The target was subunit 2 of the H/ACA ribonucleoprotein complex, from rosid plants. The site combined helical stretches, offering hydrophobic side chains and a histidine, with a strand and neighbouring loops, and it included several charged residues.

Target sequence: MTGEPVNPKAYPLADAQLTTTILDLVQQAANYKQLKRELMKTLNRGISEFVVMAADTEPLEILLHLPLLAEDKNVPYVFVPSKQALGACGVTRPVIACSVTTNEGSQLKSQIQQLKDAIEKLLI

The starting binder was a nanobody: QVQLVESGGGLVQAGGSLRLSCAASGRTFDLFSIGWFRQAQGKEREFVATIFLALGLTYYTNSVKGRFTISRDDATNTVYLQMNSLKPEDTAIYYCAAGEDYYDGGYYSESEYDYWGQGTQVTVSS

Modelled complex:
């Protein structure tokens, strides 16, 4: 009856279907050079479209400033269940958080907007 | 471009105290973490302590917990390592390190840190 607990502070948590969609778009963003790991920099400079974080980060507390900063900057954010899956989207090193960035001419623009809308529904 | 300069190392008797300083300059606003590593003669460099700047969270390797305290002074962009109850096994070159990226190597891994100082020698005599 007991399952593996997800840290309740990892809110909002994407379900399995949304997680798959997020990771696919993150991989495409990496191919278009729209994926950044320098989150303080991208959020402070206003180029972040949304932020993805790994819910199984230990200790999770090292990520918990990001929801606050993203809210301050009006940027959607979401947790996915596995850093292993998120890390696979890194180019040279695994990551526990990343940001999809703005590119006005990107072929991903409509997909990014659709995903932002889905993430924002989780935050209401 | 971040530059880190350590100071405060030296020779001290066992049981004594030292305070190391790590002065950070350049684009320090974007830093995620500042930490301390040490390397004893003939050994690999090892994690000592780190501070995550956004929330002020601190973490220590077990062998120094309760004896070392990491802190910061935001006005001067300086991080301190207060080392109390020093032991001969604390003898090492101490390095300050700073990271700006969110890597999955754990805060105790050198790969989590992008900038490194030159090191300062701490020698603890018996």
């Amino acid at each position: 009856m007991t399952g593996e607990p997800v840290n309740p502070k990892a809110y909002p948590l994407a379900d399995a279907q949304l997680t798959t969609t997020i990771l696919d778009l993150v991989q495409q963003a990496a191919n278009y050079k729209q994926l950044k790991r320098e989150l303080m920099k991208t959020l402070n400079r206003g180029i972040s479209e949304f932020v993805v974080m790994a819910a199984d980060t230990e200790p999770l507390e090292i990520l918990l400033h990001l929801p606050l900063l993203a809210e301050d900057k009006n940027v959607p954010y979401v947790f996915v269940p596995s850093k292993q899956a998120l890390g696979a989207c890194g180019v040279t090193r695994p990551v526990i958080a990343c940001s999809v960035t703005t590119n006005e001419g990107s072929q991903l623009k409509s997909q990014i907007q659709q995903l932002k809308d889905a993430i924002e529904k989780l935050l209401i | 471009q971040v530059q880190l300069v350590e100071s405060g190392g030296g020779l001290v008797q066992a049981g004594g105290s030292l305070r190391l300083s790590c002065a950070a300059s350049g684009r320090t606003f974007d830093l995620f973490s500042i930490g301390w590593f040490r390397q004893a003669q003939g050994k690999e460099r090892e994690f000592v302590a780190t501070i995550f700047l956004a929330l002020g969270l601190t973490y220590y390797t077990n062998s120094v917990k309760g004896r070392f305290t990491i802190s910061r002074d935001d006005a001067t962009n300086t991080v301190y390592l207060q080392m109390n109850s020093l032991k001969p096994e604390d003898t090492a070159i101490y390095y300050c390190a700073a990271g700006e990226d969110y890597y999955d190597g754990g805060y105790y891994s050198e790969s989590e840190y992008d900038y490194w100082g030159q090191g300062t020698q701490v020698t603890v005599s018996s």

Numbering runs sequentially along each chain, without an antibody scheme. All structures and outcomes here were predicted by computer, and none was tested experimentally.

At the start, the binder's CDR1 lay by target K41, R45 and H65, its CDR2 along target P59 to H65, and its CDR3 reached target L39, K83 and R93 to A97. Each new design was built from, and compared with, the best so far, the working design.

## Design 1

F32Y in CDR1 and Y102H in CDR3 were predicted to weaken binding. Binder F32 had touched target I62 and H65. Y102 had nestled among target L39, L63, H65, L66 and A97, hydrogen-bonding to H65. The variant could not be placed reliably; perhaps the smaller, more polar histidine suited that largely hydrophobic pocket poorly.

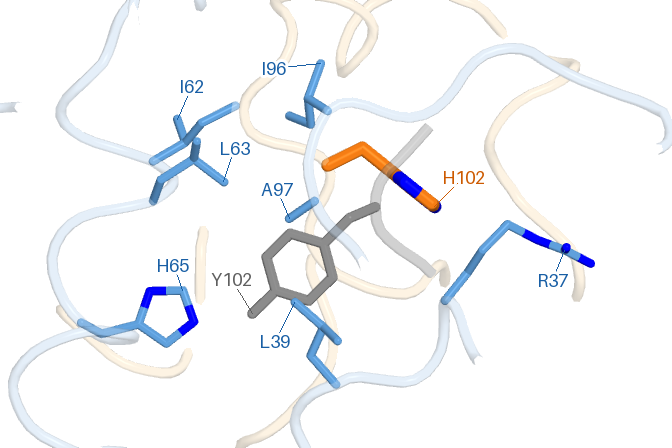
Y102H overlaid on the earlier pose near target L39, L63 and H65, with the old side chain gray, the new orange and target residues blue. These views use one predicted model apiece and draw its polar contacts as dashes; the text follows the consensus of the predictions, so the two can differ.

## Design 2

Y102I and Y103F, both in CDR3, were inferior by the score. The pose became uncertain. Both changes removed hydroxyls, probably costing the hydrogen bonds from binder Y102 to target H65 and from Y103 to target R93.

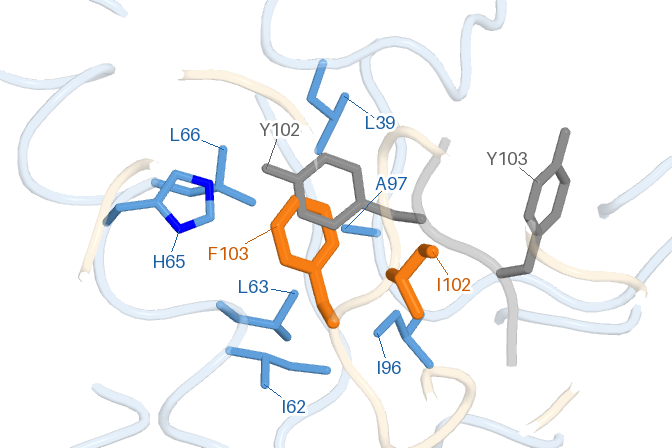
Y102I and Y103F overlaid on the earlier pose, with target L39, H65 and I96.

## Design 3

With A54P in CDR2 and E112S in CDR3, predicted binding was much stronger. Alanine had touched only target H65, whereas proline also reached target M40, as did binder Y102. S112 brushed target R93, where glutamate had made no lasting contact. Proline may have stiffened the loop while adding nonpolar surface, though neither change was tried alone. This became the working design.

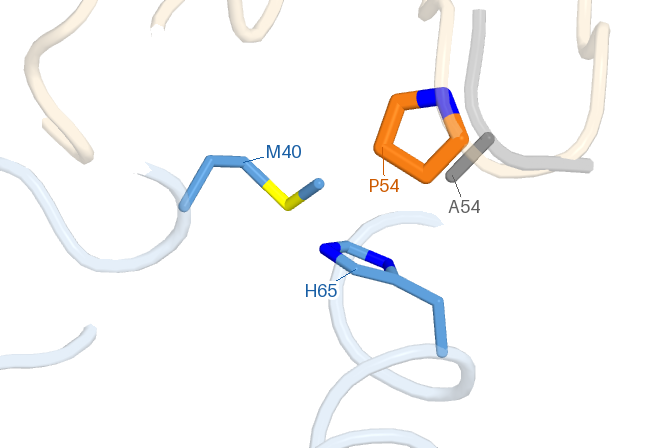
A54P beside target M40 and H65.

## Design 4

F29W in CDR1 and D104T in CDR3 were predicted to impair binding severely. No dependable pose emerged. Binder F29 had hydrogen-bonded through its backbone to target N44. D104 had lain against target P94 and I96 and formed a salt bridge with K83, which neutral threonine could not reproduce.

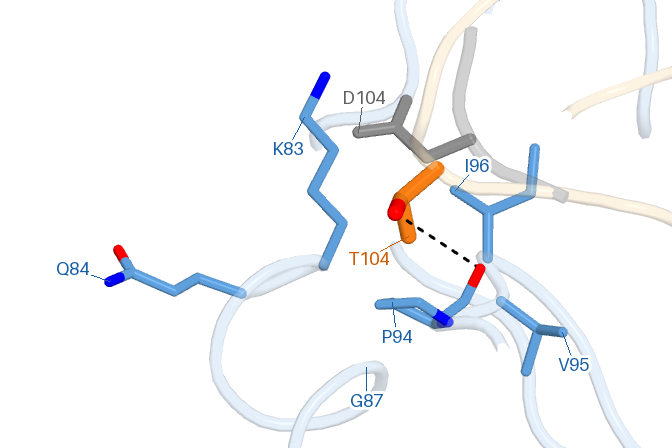
D104T near target K83, P94 and I96.

## Design 5

P54A in CDR2 and S112D in CDR3 were far inferior by the score. D112 gained a salt bridge to target R93, but binder positions 54 and 102 lost target M40, and Y103 lost its contacts with target R37 and V95. This partial reversal of design 3 suggested that proline helped seat the binder, although aspartate could also have hurt.

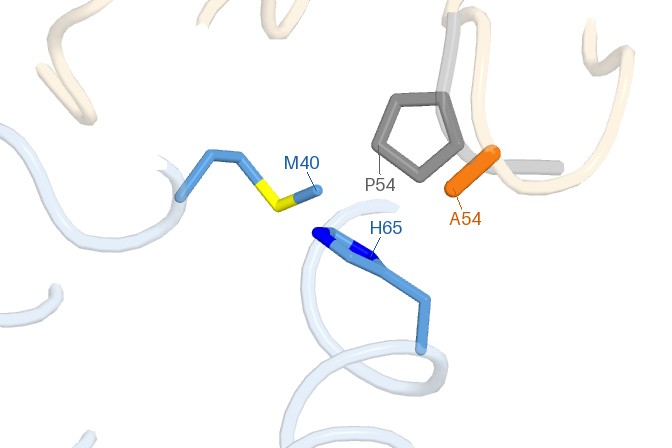
P54A beside target M40 and H65.

## Design 6

Predicted binding was much weaker with D30E in CDR1 and Y102V in CDR3. The binder's placement was unresolved. Its D30 had touched target K41 and paired with R45, and glutamate kept that charge on a longer arm. Valine was probably too short to fill the pocket of Y102, which now included target M40.

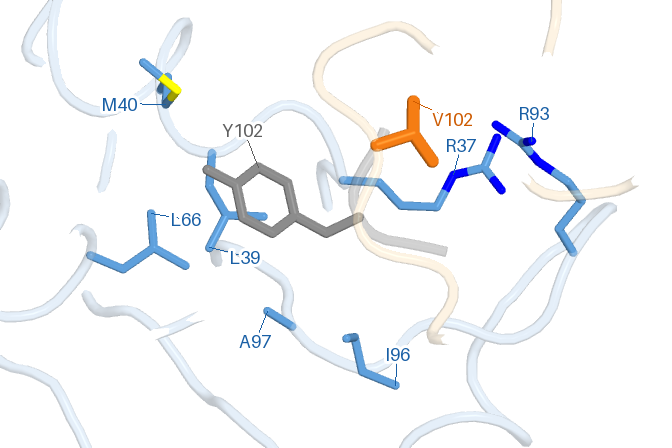
Y102V among target L39, M40, L66 and I96.

## Design 7

D30T in CDR1 and L55D in CDR2 were predicted to weaken binding greatly. The model gave no trustworthy pose. Threonine removed the charge that had paired with target R45, while aspartate put a charge where leucine had rested against target L64 and H65. Either could have been costly.

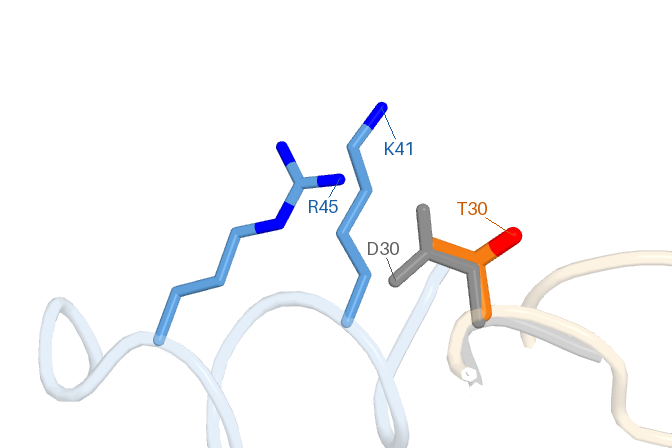
D30T overlaid on the earlier pose near target K41 and R45.

## Design 8

L55M in CDR2 and Y102F in CDR3 came out far inferior by the score. These conservative changes still left the pose in doubt. Phenylalanine kept the ring but lacked the hydroxyl for bonding to target H65, and flexible methionine may have fitted target L64 less snugly than leucine.

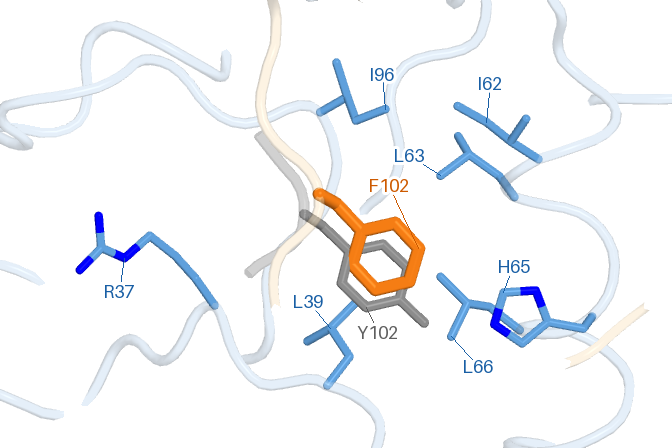
Y102F among target L39, L63, H65 and L66.

## Design 9

For F32L in CDR1 with F52K in CDR2, predicted binding was far weaker. The binder found no settled position. Its two rings had covered target H65 and I62, respectively; leucine offered less surface, and charged lysine was an unlikely partner for isoleucine.

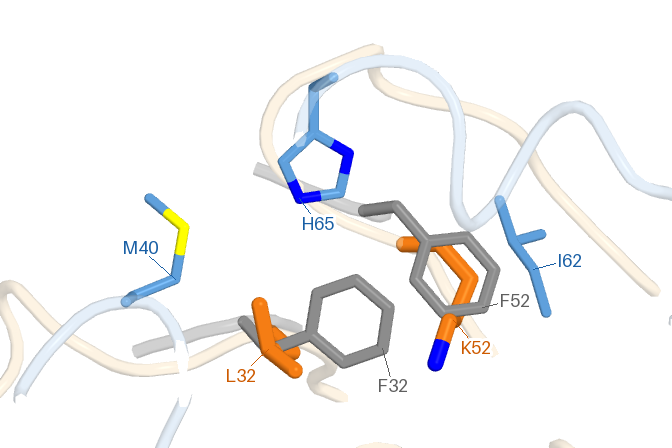
F32L and F52K with target M40, I62 and H65.

## Design 10

R27E in CDR1 and Y102E in CDR3 were predicted to impair binding sharply. No credible pose remained. Binder R27 had sat close to the like charge of target R45, so reversing it seemed helpful. However, the other glutamate replaced a ring surrounded by target leucines, where burying a charge was probably expensive.

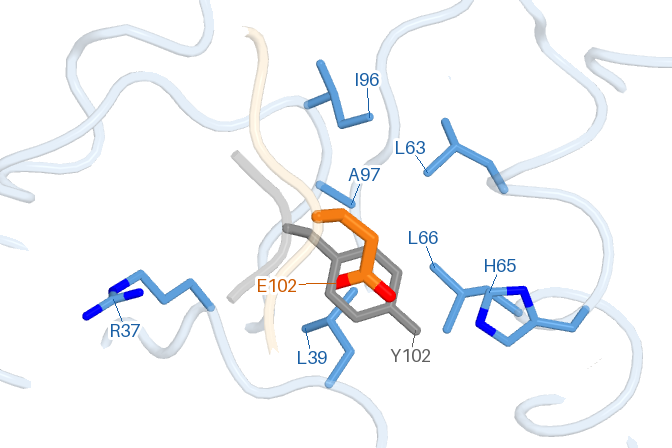
Y102E among target L39, L63, H65 and L66.

## Design 11

Y103P and S111R, both in CDR3, proved far inferior by the score. The pose was again unreliable. Binder Y103 had hydrogen-bonded to target R37 and leaned on R93 and V95, and S111 had hydrogen-bonded to R93. Proline may have distorted the loop, and arginine may have repelled R93.

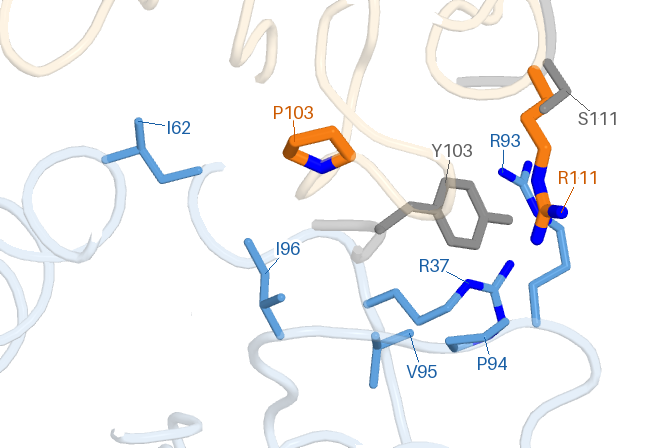
Y103P and S111R overlaid on the earlier pose, with target R37, R93 and V95.

## Design 12

F29S and F32Y, both in CDR1, were predicted to strengthen binding. S29 kept the backbone hydrogen bond to target N44, which needed no ring. Y32 stayed against target H65 and added a hydrogen bond to the backbone of I62, while binder Y102 gained contact with target I96. This became the working design. F32Y had also appeared in design 1, pointing to Y102H as the likelier problem there.

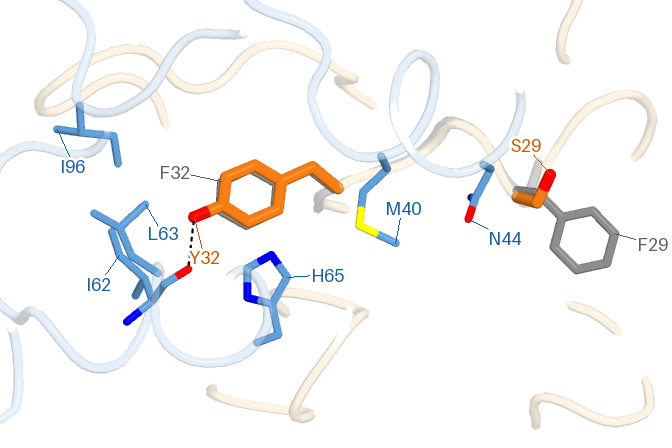
F32Y and F29S with target N44, I62 and H65.

## Design 13

With G106R and Y107G in CDR3, predicted binding was stronger. Neither position had held a persistent contact in the working design. R106 now lay against target P59 and hydrogen-bonded to the backbone of E58, and binder D104 gained a backbone hydrogen bond to target R93. G107 stayed out of contact, but may have made room for the long arginine. Both changes were carried forward.

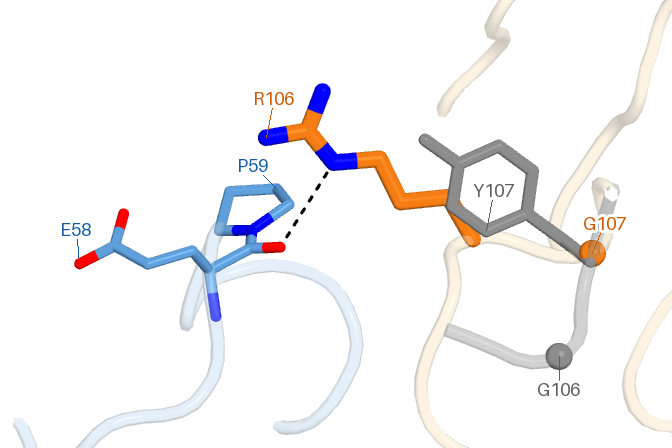
G106R and Y107G near target E58 and P59, with the old binder overlaid on the new pose.

## Design 14

S33Y in CDR1 and S109E in CDR3 were predicted to weaken binding substantially. Position 33 remained off the target, and 109 still only grazed target R93. Binder Y32 gained target L39 and M40 but lost its bond to I62, while binder L55 and L57 lost target H65 and E61. The bulky new tyrosine may have displaced its neighbours.

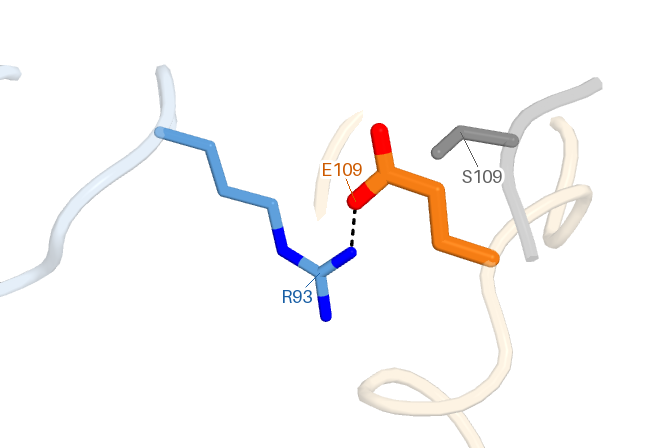
S109E beside target R93.

## Design 15

S29F in CDR1 and R106Y in CDR3 were markedly inferior by the score. F29 kept only a faint contact with target N44, Y106 lost target E58 and P59, and binder Y103 let go of target R37. Since F29 had bonded to N44 in earlier designs, the ring alone did not explain that loss. Tyrosine apparently could not replace arginine's flexible reach.

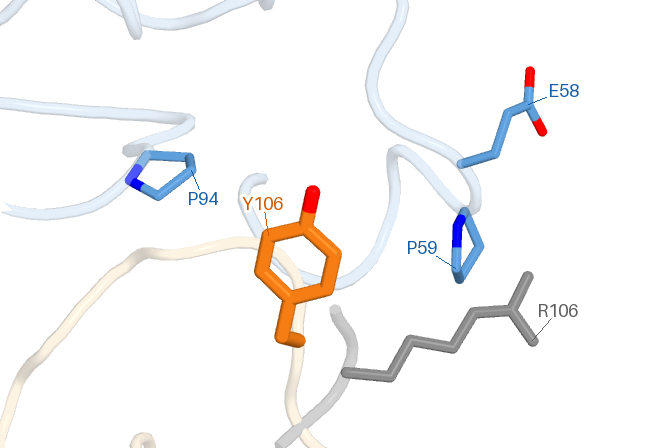
R106Y near target E58, P59 and P94.

## Design 16

Predicted binding was much weaker after R27Y and L31A in CDR1. The variant could not be positioned with confidence. Binder R27 had been near the like-charged target R45, and L31 had only skimmed target M40, so the contacts did not explain the result.

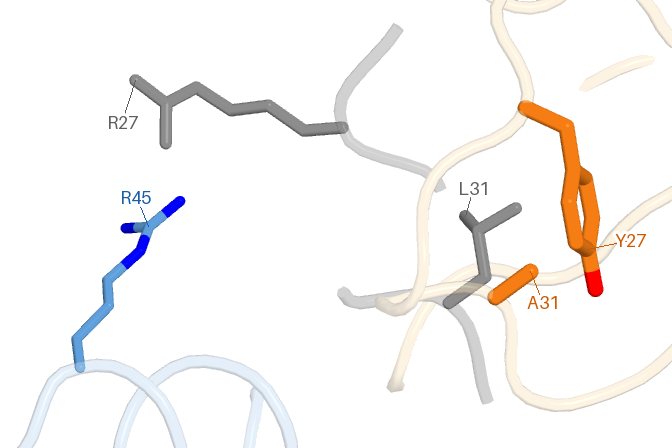
L31A and R27Y with target R45.

## Design 17

D30W in CDR1 and F52L in CDR2 were predicted to impair binding considerably. W30 touched target K41 and R45 but could not keep the salt bridge. L52 still met target I62, yet binder Y32 lost both I62 and H65. Extra bulk at 30 or the smaller side chain at 52 may have shifted CDR1.

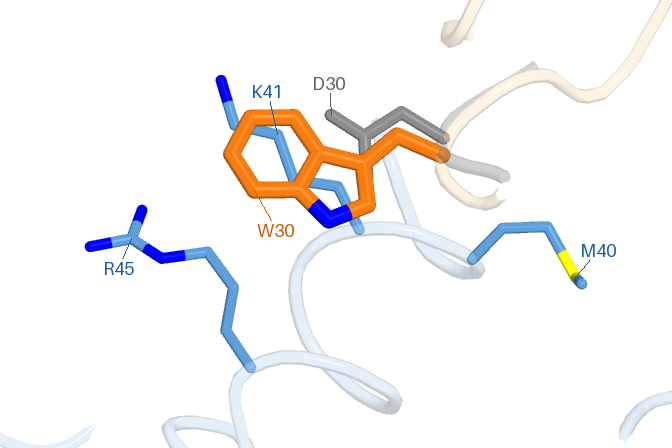
D30W near target M40, K41 and R45.

## What the predictions favored

Design 13 was the best overall, carrying F29S, F32Y, A54P, G106R, Y107G and E112S. Its modelled interface was confident, and its predicted binding was much stronger than at the start.

Final sequence: QVQLVESGGGLVQAGGSLRLSCAASGRTSDLYSIGWFRQAQGKEREFVATIFLPLGLTYYTNSVKGRFTISRDDATNTVYLQMNSLKPEDTAIYYCAAGEDYYDGRGYSESSYDYWGQGTQVTVSS

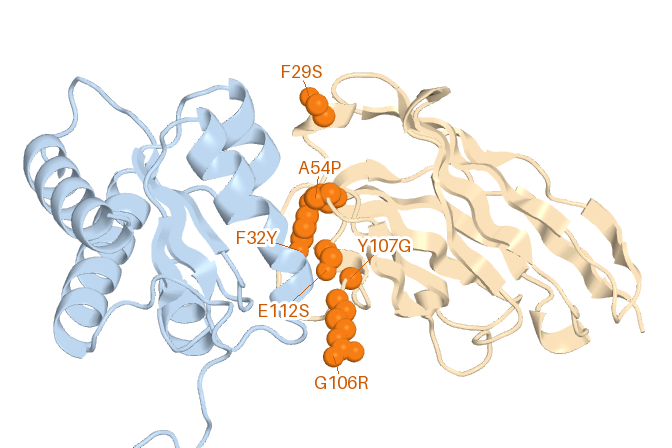
The final complex, with the target pale blue, the binder pale orange and side chains that differ from the start as orange spheres.

Because changes came in pairs, individual preferences remained inferences. The predictions favored tyrosine at binder 102, filling the pocket around target L39, M40, L63 and L66 and hydrogen-bonding to H65. Every design that replaced it lost a reliable pose. Around target I62 to H65, they favored binder Y32, F52, P54 and L55, giving nonpolar cover and a hydroxyl for the target backbone.

At the edges, they favored aspartates at binder 30 and 104, opposite target R45 and K83, and Y103 against target R37 and R93. Serines suited binder 29, 111 and 112, and arginine at 106, beside glycine at 107, reached target E58 and P59.

The predictions argued against placing charges on the hydrophobic patch, removing those aspartates, or adding bulk at binder 29, 30 or 33. Even a new salt bridge was not enough when contacts elsewhere were lost.